An exposed phenylalanine, flanked by arginines on a β-sheet, marked the binding site on the MSP domain-containing protein of a Desulfobacteraceae bacterium. An 81-residue minibinder was modelled against it, with a short strand paired to the sheet's edge and two helices across its face. All structures and binding effects were computed rather than measured, and may be mistaken.

Target sequence: MNPKVARLIGQAGDTIETDITITPPAINKFDITSVEAKDGAHIRFKMGEKVKSDPQRFILHISNLKPDPGRYFDKITLTTTSTLSPEISIRVFGIIREK

Starting binder: EDFTIEYNSEEDQIVVIIYDRLFDVLEDENMSEEEKERAYRRLARELRRLFREFGIPEEEQRELMEEFRFTYRYFLRERAQ

A script chose the swaps, applying each set to the baseline, the best binder up to that point.

## Design 1: the N-terminal loop

The first swaps were D2->N and F3->Y. Binder D2 had touched target P25 and L84 and hydrogen-bonded to N28, while F3 lay against target N2, K4, F30, S85 and I88. The pair was a predicted loss for binding. No reliable pose emerged, so contacts could not apportion the blame.

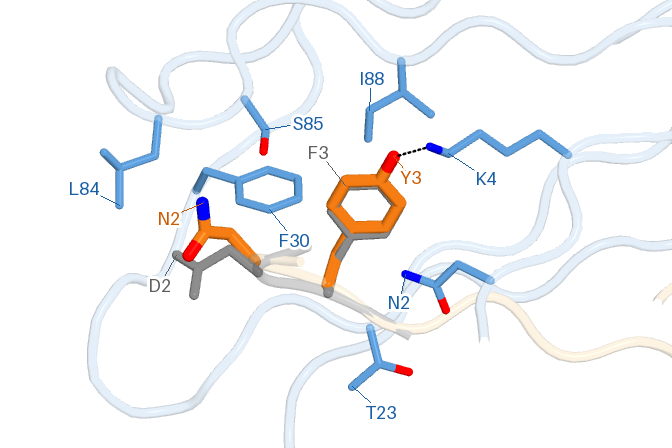
D2->N and F3->Y, old side chains gray and new ones orange, with target residues including F30, L84 and I88 in blue. Dashes in these pictures mark polar contacts in a single prediction; the text goes by what most predictions agree on, which may be fewer bonds.

## Design 2: two tyrosines

F3->Y was next combined with F75->Y, in the third helix, where the old ring had rested on target Y72, F73 and F93. Applied to the baseline, these swaps favored predicted binding, and both were carried forward. Binder Y3 stayed against target F30, S85 and I88 and added a hydrogen bond to K4. Y75 touched only target F73, and binder E11 gained a salt bridge to target R7. The added polar contacts may have helped, and the result cast suspicion on D2->N in design 1.

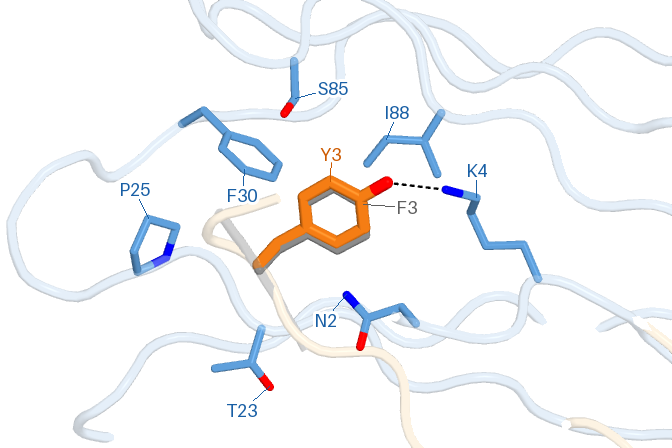
F3->Y among target K4, F30, S85 and I88.

## Design 3: strand and first helix

E6->K altered a residue whose backbone paired with target T21, and Y19->I replaced a ring lying on target R7 and F93. In this variant, the binder's modelled hold was far weaker. Its placement was uncertain, but isoleucine may have lacked the tyrosine's reach, and the charge reversal may have suited this basic site poorly.

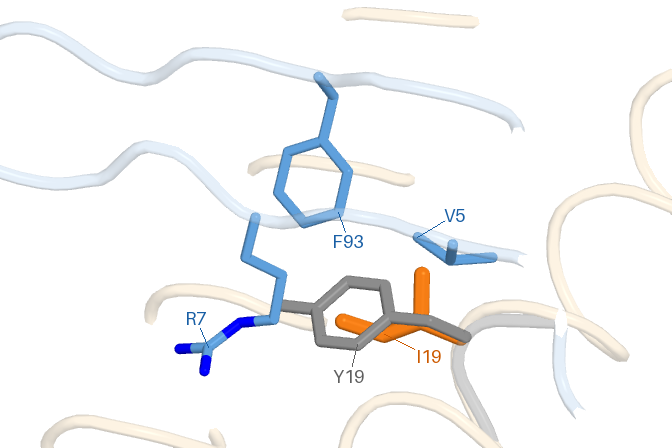
Y19->I near target V5, R7 and F93.

## Design 4: along the first helix

E11->D shortened a salt-bridge partner of target R7, while F23->N replaced a ring nestled among target V5, F73, R91 and F93. For predicted binding, the swaps were very harmful. No dependable complex formed, plausibly because a small amide could not cover that largely hydrophobic patch.

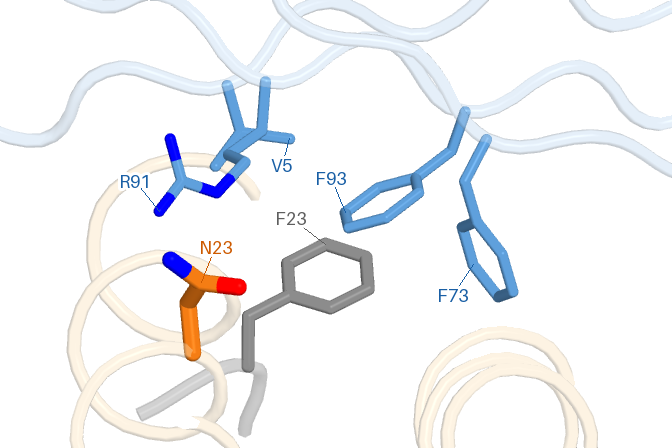
F23->N facing target V5, F73, R91 and F93.

## Design 5: three rings and a leucine

This design combined Y7->P, Y19->R, L64->V and Y75->T. Binder Y7 had hydrogen-bonded to the backbone of target P3 and V5, Y19 had met target R7 and F93, L64 had grazed R7, and Y75 had touched target F73. The set was a large computed loss and left the pose unresolved. Removing three rings probably cost much packing, although no swap could be singled out.

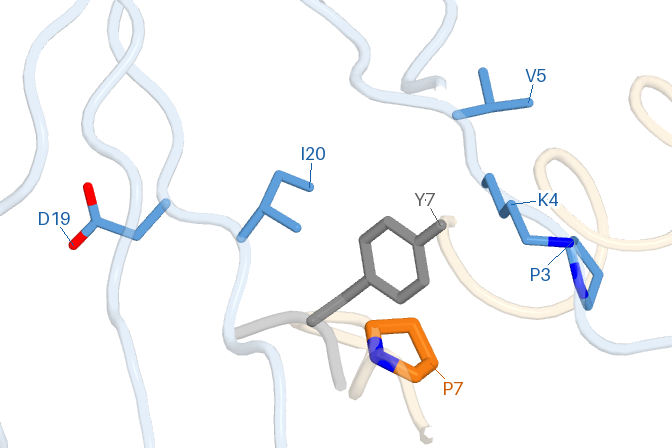
Y7->P beside target P3, V5 and I20.

## Design 6: adjacent helix positions

F23->M changed the ring contacting target V5, F73 and F93, and D24->R reversed a charge paired with target R91. Together they strongly disfavored predicted binding. No trustworthy contacts were obtained, but an arginine facing R91 would be expected to repel it.

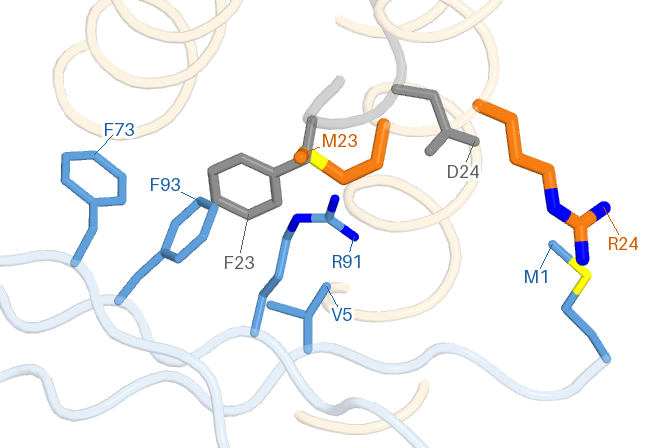
F23->M and D24->R with target V5, F73, R91 and F93.

## Design 7: a ring from each helix

F23->S and Y74->M replaced two rings that shared target F73, with Y74 also touching target R71. The variant's predicted grip was much weaker. It had no well-defined pose; serine probably left the hydrophobic patch uncovered, though the methionine may also have contributed.

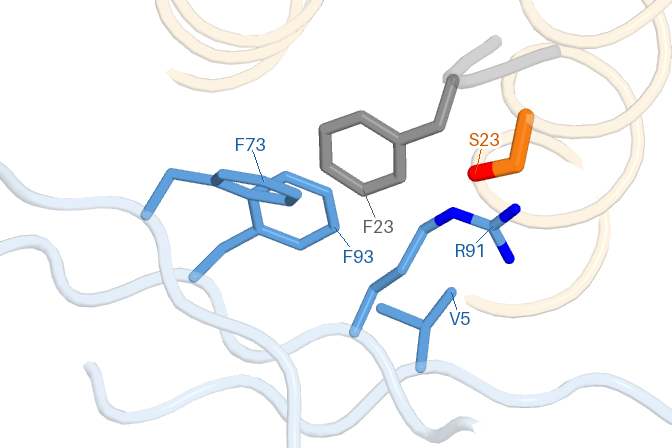
F23->S over target V5, F73, R91 and F93.

## Design 8: loop and first helix

D2->N, D12->E, V16->L and Y19->A came together. The old residues had contacted, respectively, target P25, R7 through a salt bridge, P3, and both R7 and F93. The combination was very harmful to modelled binding. The binder could not be placed reliably, perhaps because it had lost both the charge at position 2 and the ring at 19.

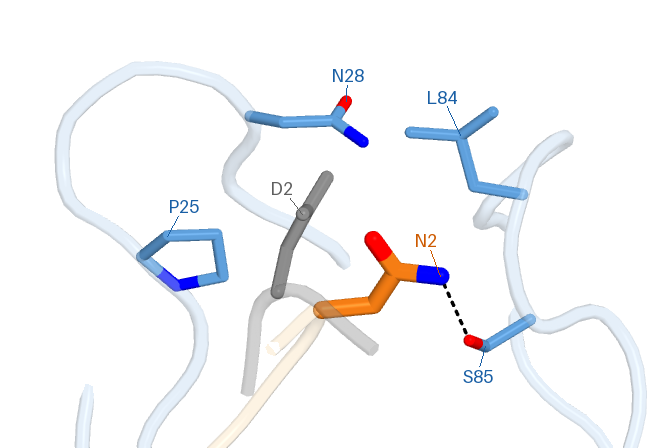
D2->N near target P25, N28, L84 and S85.

## Design 9: four nonpolar replacements

The swaps were D2->P, E11->F, I17->L and Y19->F, at positions that had met target P25, R7, P3, and R7 with F93, in that order. They amounted to a large predicted loss. Without a credible pose the cause stayed open, although removing two acids near a basic surface was one candidate.

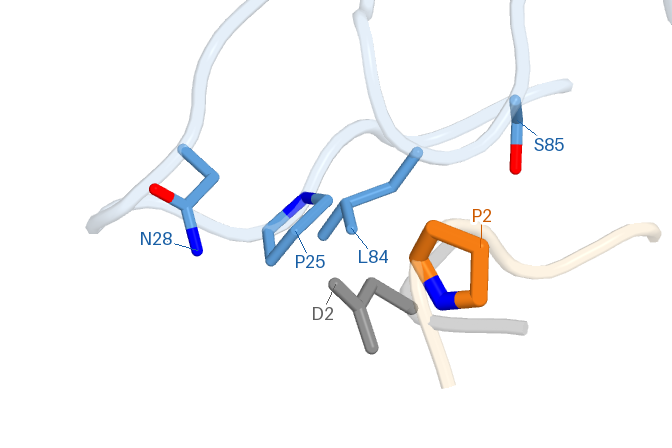
D2->P beside target P25, N28, L84 and S85.

## Design 10: two salt bridges

D20->E lengthened a residue that lay against target P3 and V5 and paired with R91. E67->Q neutralized one that paired with target R7 and touched I9 and I95. On the baseline, these swaps sharply disfavored computed binding. The pose was uncertain; crowding at position 20 and loss of the R7 bridge were both plausible causes.

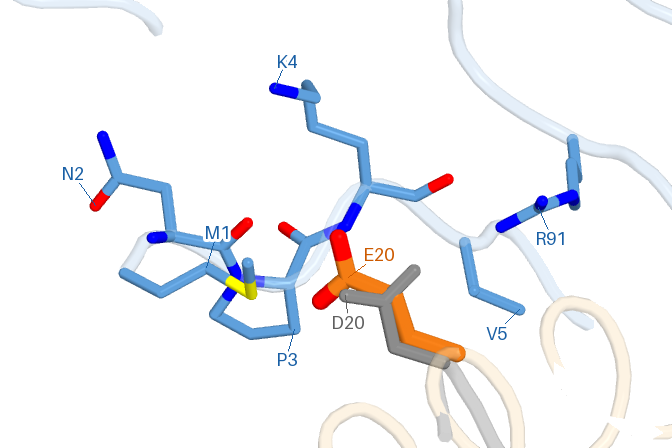
D20->E, superimposed on the earlier design's pose, with target P3, V5 and R91.

## Design 11: aliphatic for aromatic

Y3->L replaced the ring against target F30, S85 and I88, and F23->M the ring against target V5, F73, R91 and F93. The binder's expected hold became far weaker. No convincing arrangement was found, suggesting that hydrophobicity without a ring was insufficient at one or both positions.

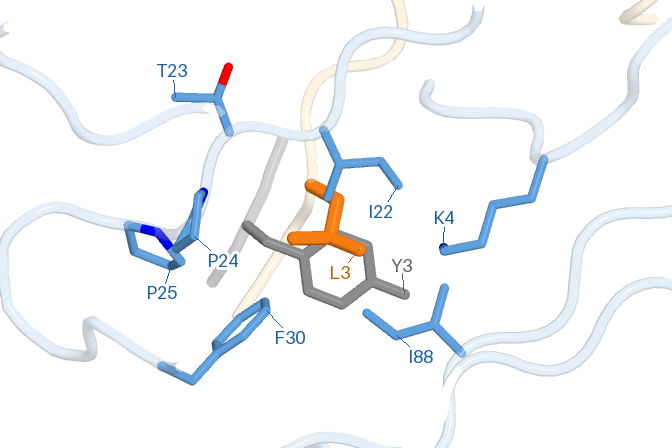
Y3->L among target K4, P25, F30 and I88.

## Design 12: strand and third helix

E6->L changed the backbone partner of target T21, and Y74->A removed a ring from target R71 and F73. For binding, the pair was predicted to be very harmful. The complex was poorly defined, but alanine could hardly have replaced the tyrosine's packing.

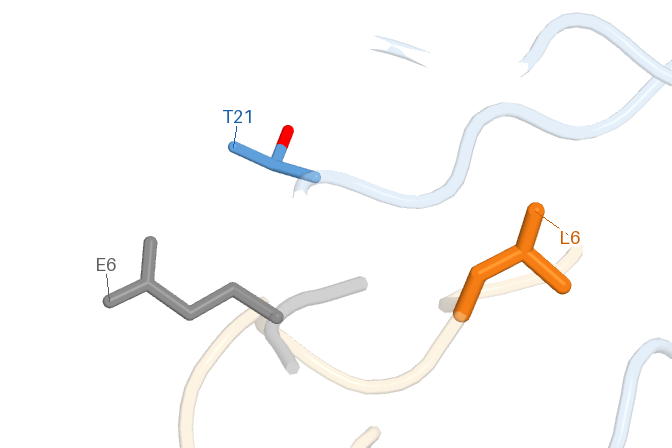
E6->L, overlaid on the earlier design's pose, beside target T21.

## Design 13: strand and both contact helices

This design joined E6->T, D20->S, E63->Q and T71->I. Binder E6 had paired with target T21, D20 had met target P3, V5 and R91, E63 had no consistent partner, and T71 had touched target F73 and F93. The set was a large predicted gain and became the baseline.

T6 kept the backbone pairing, S20 touched only target P3, Q63 brushed target R7, I9 and R97, and I71 sat on target F93. The salt bridges from binder positions 11 and 20 disappeared, so neither seemed essential. Threonine's preference for strands, serine's small size and isoleucine's nonpolar surface could each have helped, but none was tested alone.

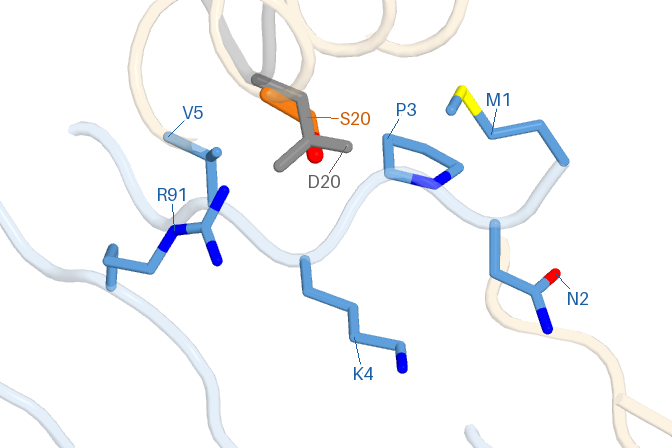
D20->S near target P3, V5 and R91.

## Design 14: two leucines

V16->L enlarged a residue touching target P3 and R7, while F70->L trimmed one spanning target R71, F73, F93 and I95. Applied to the baseline, the swaps favored modelled binding and were retained. L16 now lay on target V5 and R7, whereas L70 kept only I95. Binder E78 gained a salt bridge to target R71, as D12 and E27 lost theirs to target R7 and R91. Better filling of the space beside V5 was a possible explanation.

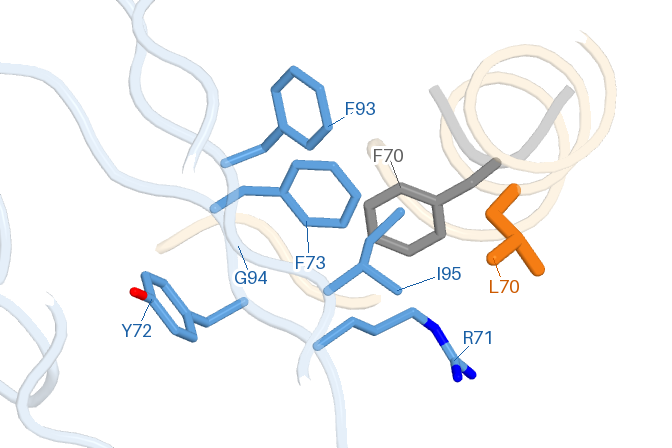
F70->L with target R71, F73, F93 and I95.

## Design 15: an amide and a leucine

D24->N neutralized a salt-bridge partner of target R91, and Y75->L replaced a ring on target F73. In this variant, the computed hold was far weaker. N24 made only a hydrogen bond to R91, L75 still touched F73, and binder Y74 and E78 lost target R71. Weaker charge pairing may have been responsible, even though binder E27 regained its bridge to R91.

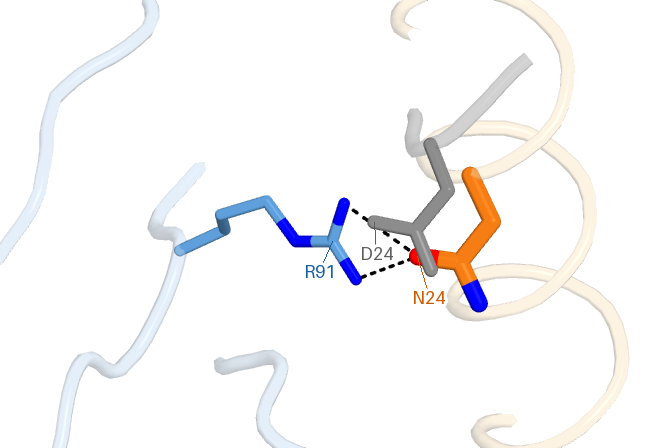
D24->N opposite target R91.

## Design 16: two phenylalanines

L70->F restored the ring where leucine had touched target I95, and Y72->F altered a binder residue with no lasting target contact. The swaps were inconsequential for predicted binding, and the baseline stood. F70 recovered target R71, F73 and F93, but binder Y74 and E78 lost R71, perhaps an even trade. This pointed to V16->L as the likelier source of the gain in design 14.

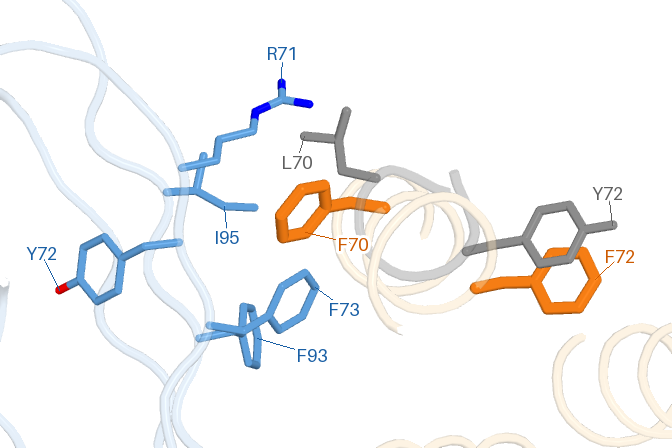
Binder swaps L70->F and Y72->F with target R71, F73, F93 and I95.

## Design 17: two aspartates

D2->E lengthened the residue against target P25, and D24->Q removed the charge paired with target R91. The pair was a large loss for predicted binding. E2 moved to target L84 and S85, while binder E1 and Y3 lost hydrogen bonds to target N2, and E1 its salt bridge to target K4. Q24 touched target P3 instead of R91. Either the shifted loop or the missing R91 bridge could have accounted for the loss.

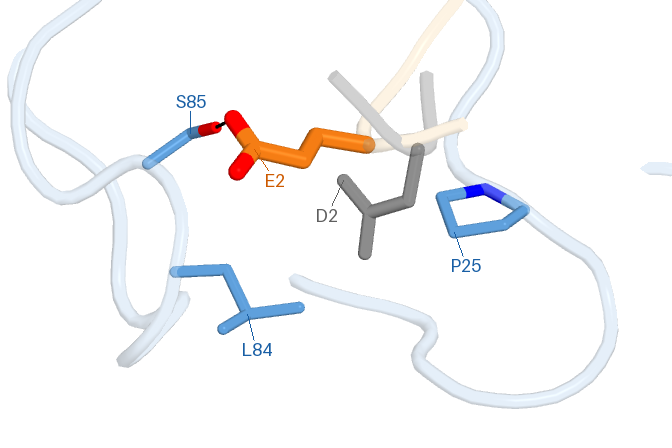
D2->E near target P25, L84 and S85.

## What the predictions favored

Design 14 was the best overall, with a confidently modelled interface and far better predicted binding than the start. It carried F3->Y, E6->T, V16->L, D20->S, E63->Q, F70->L, T71->I and F75->Y.

Final binder: EDYTITYNSEEDQIVLIIYSRLFDVLEDENMSEEEKERAYRRLARELRRLFREFGIPEEEQRQLMEEFRLIYRYYLRERAQ

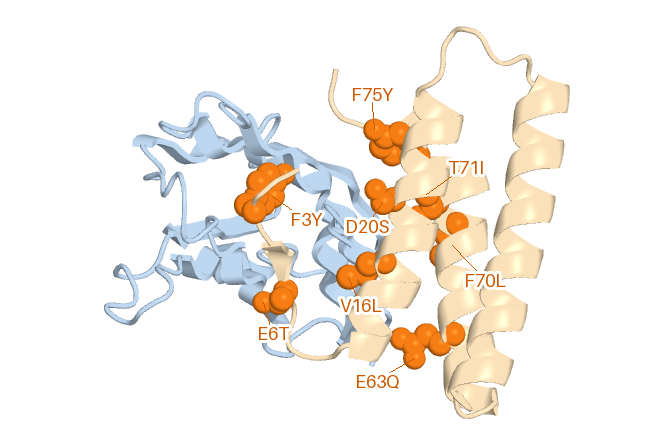
The final complex, with the target pale blue, the binder pale orange and side chains that differ from the start as orange spheres.

Because swaps always came in groups, the preferences at single positions remained inferences. The predictions favored an aromatic ring at binder position 23, over target V5, F73, R91 and F93, supported by nonpolar L16 and I71 and by tyrosines at 19, 74 and 75. At the sheet's edge, they favored a ring at 3 against target F30 and I88, tyrosine at 7, and a strand-forming threonine at 6 opposite target T21. Position 20 accommodated a small serine, and 70 accepted leucine or phenylalanine.

Around this core, the favored binders kept acids facing the target's arginines: D24 at R91, E67 at R7 and, less critically, E78 at R71. The changes to avoid, on these predictions, were replacing binder F23 or Y19, stripping the rings at 3, 7, 74 or 75, altering D2, and neutralizing or reversing the charge at 24.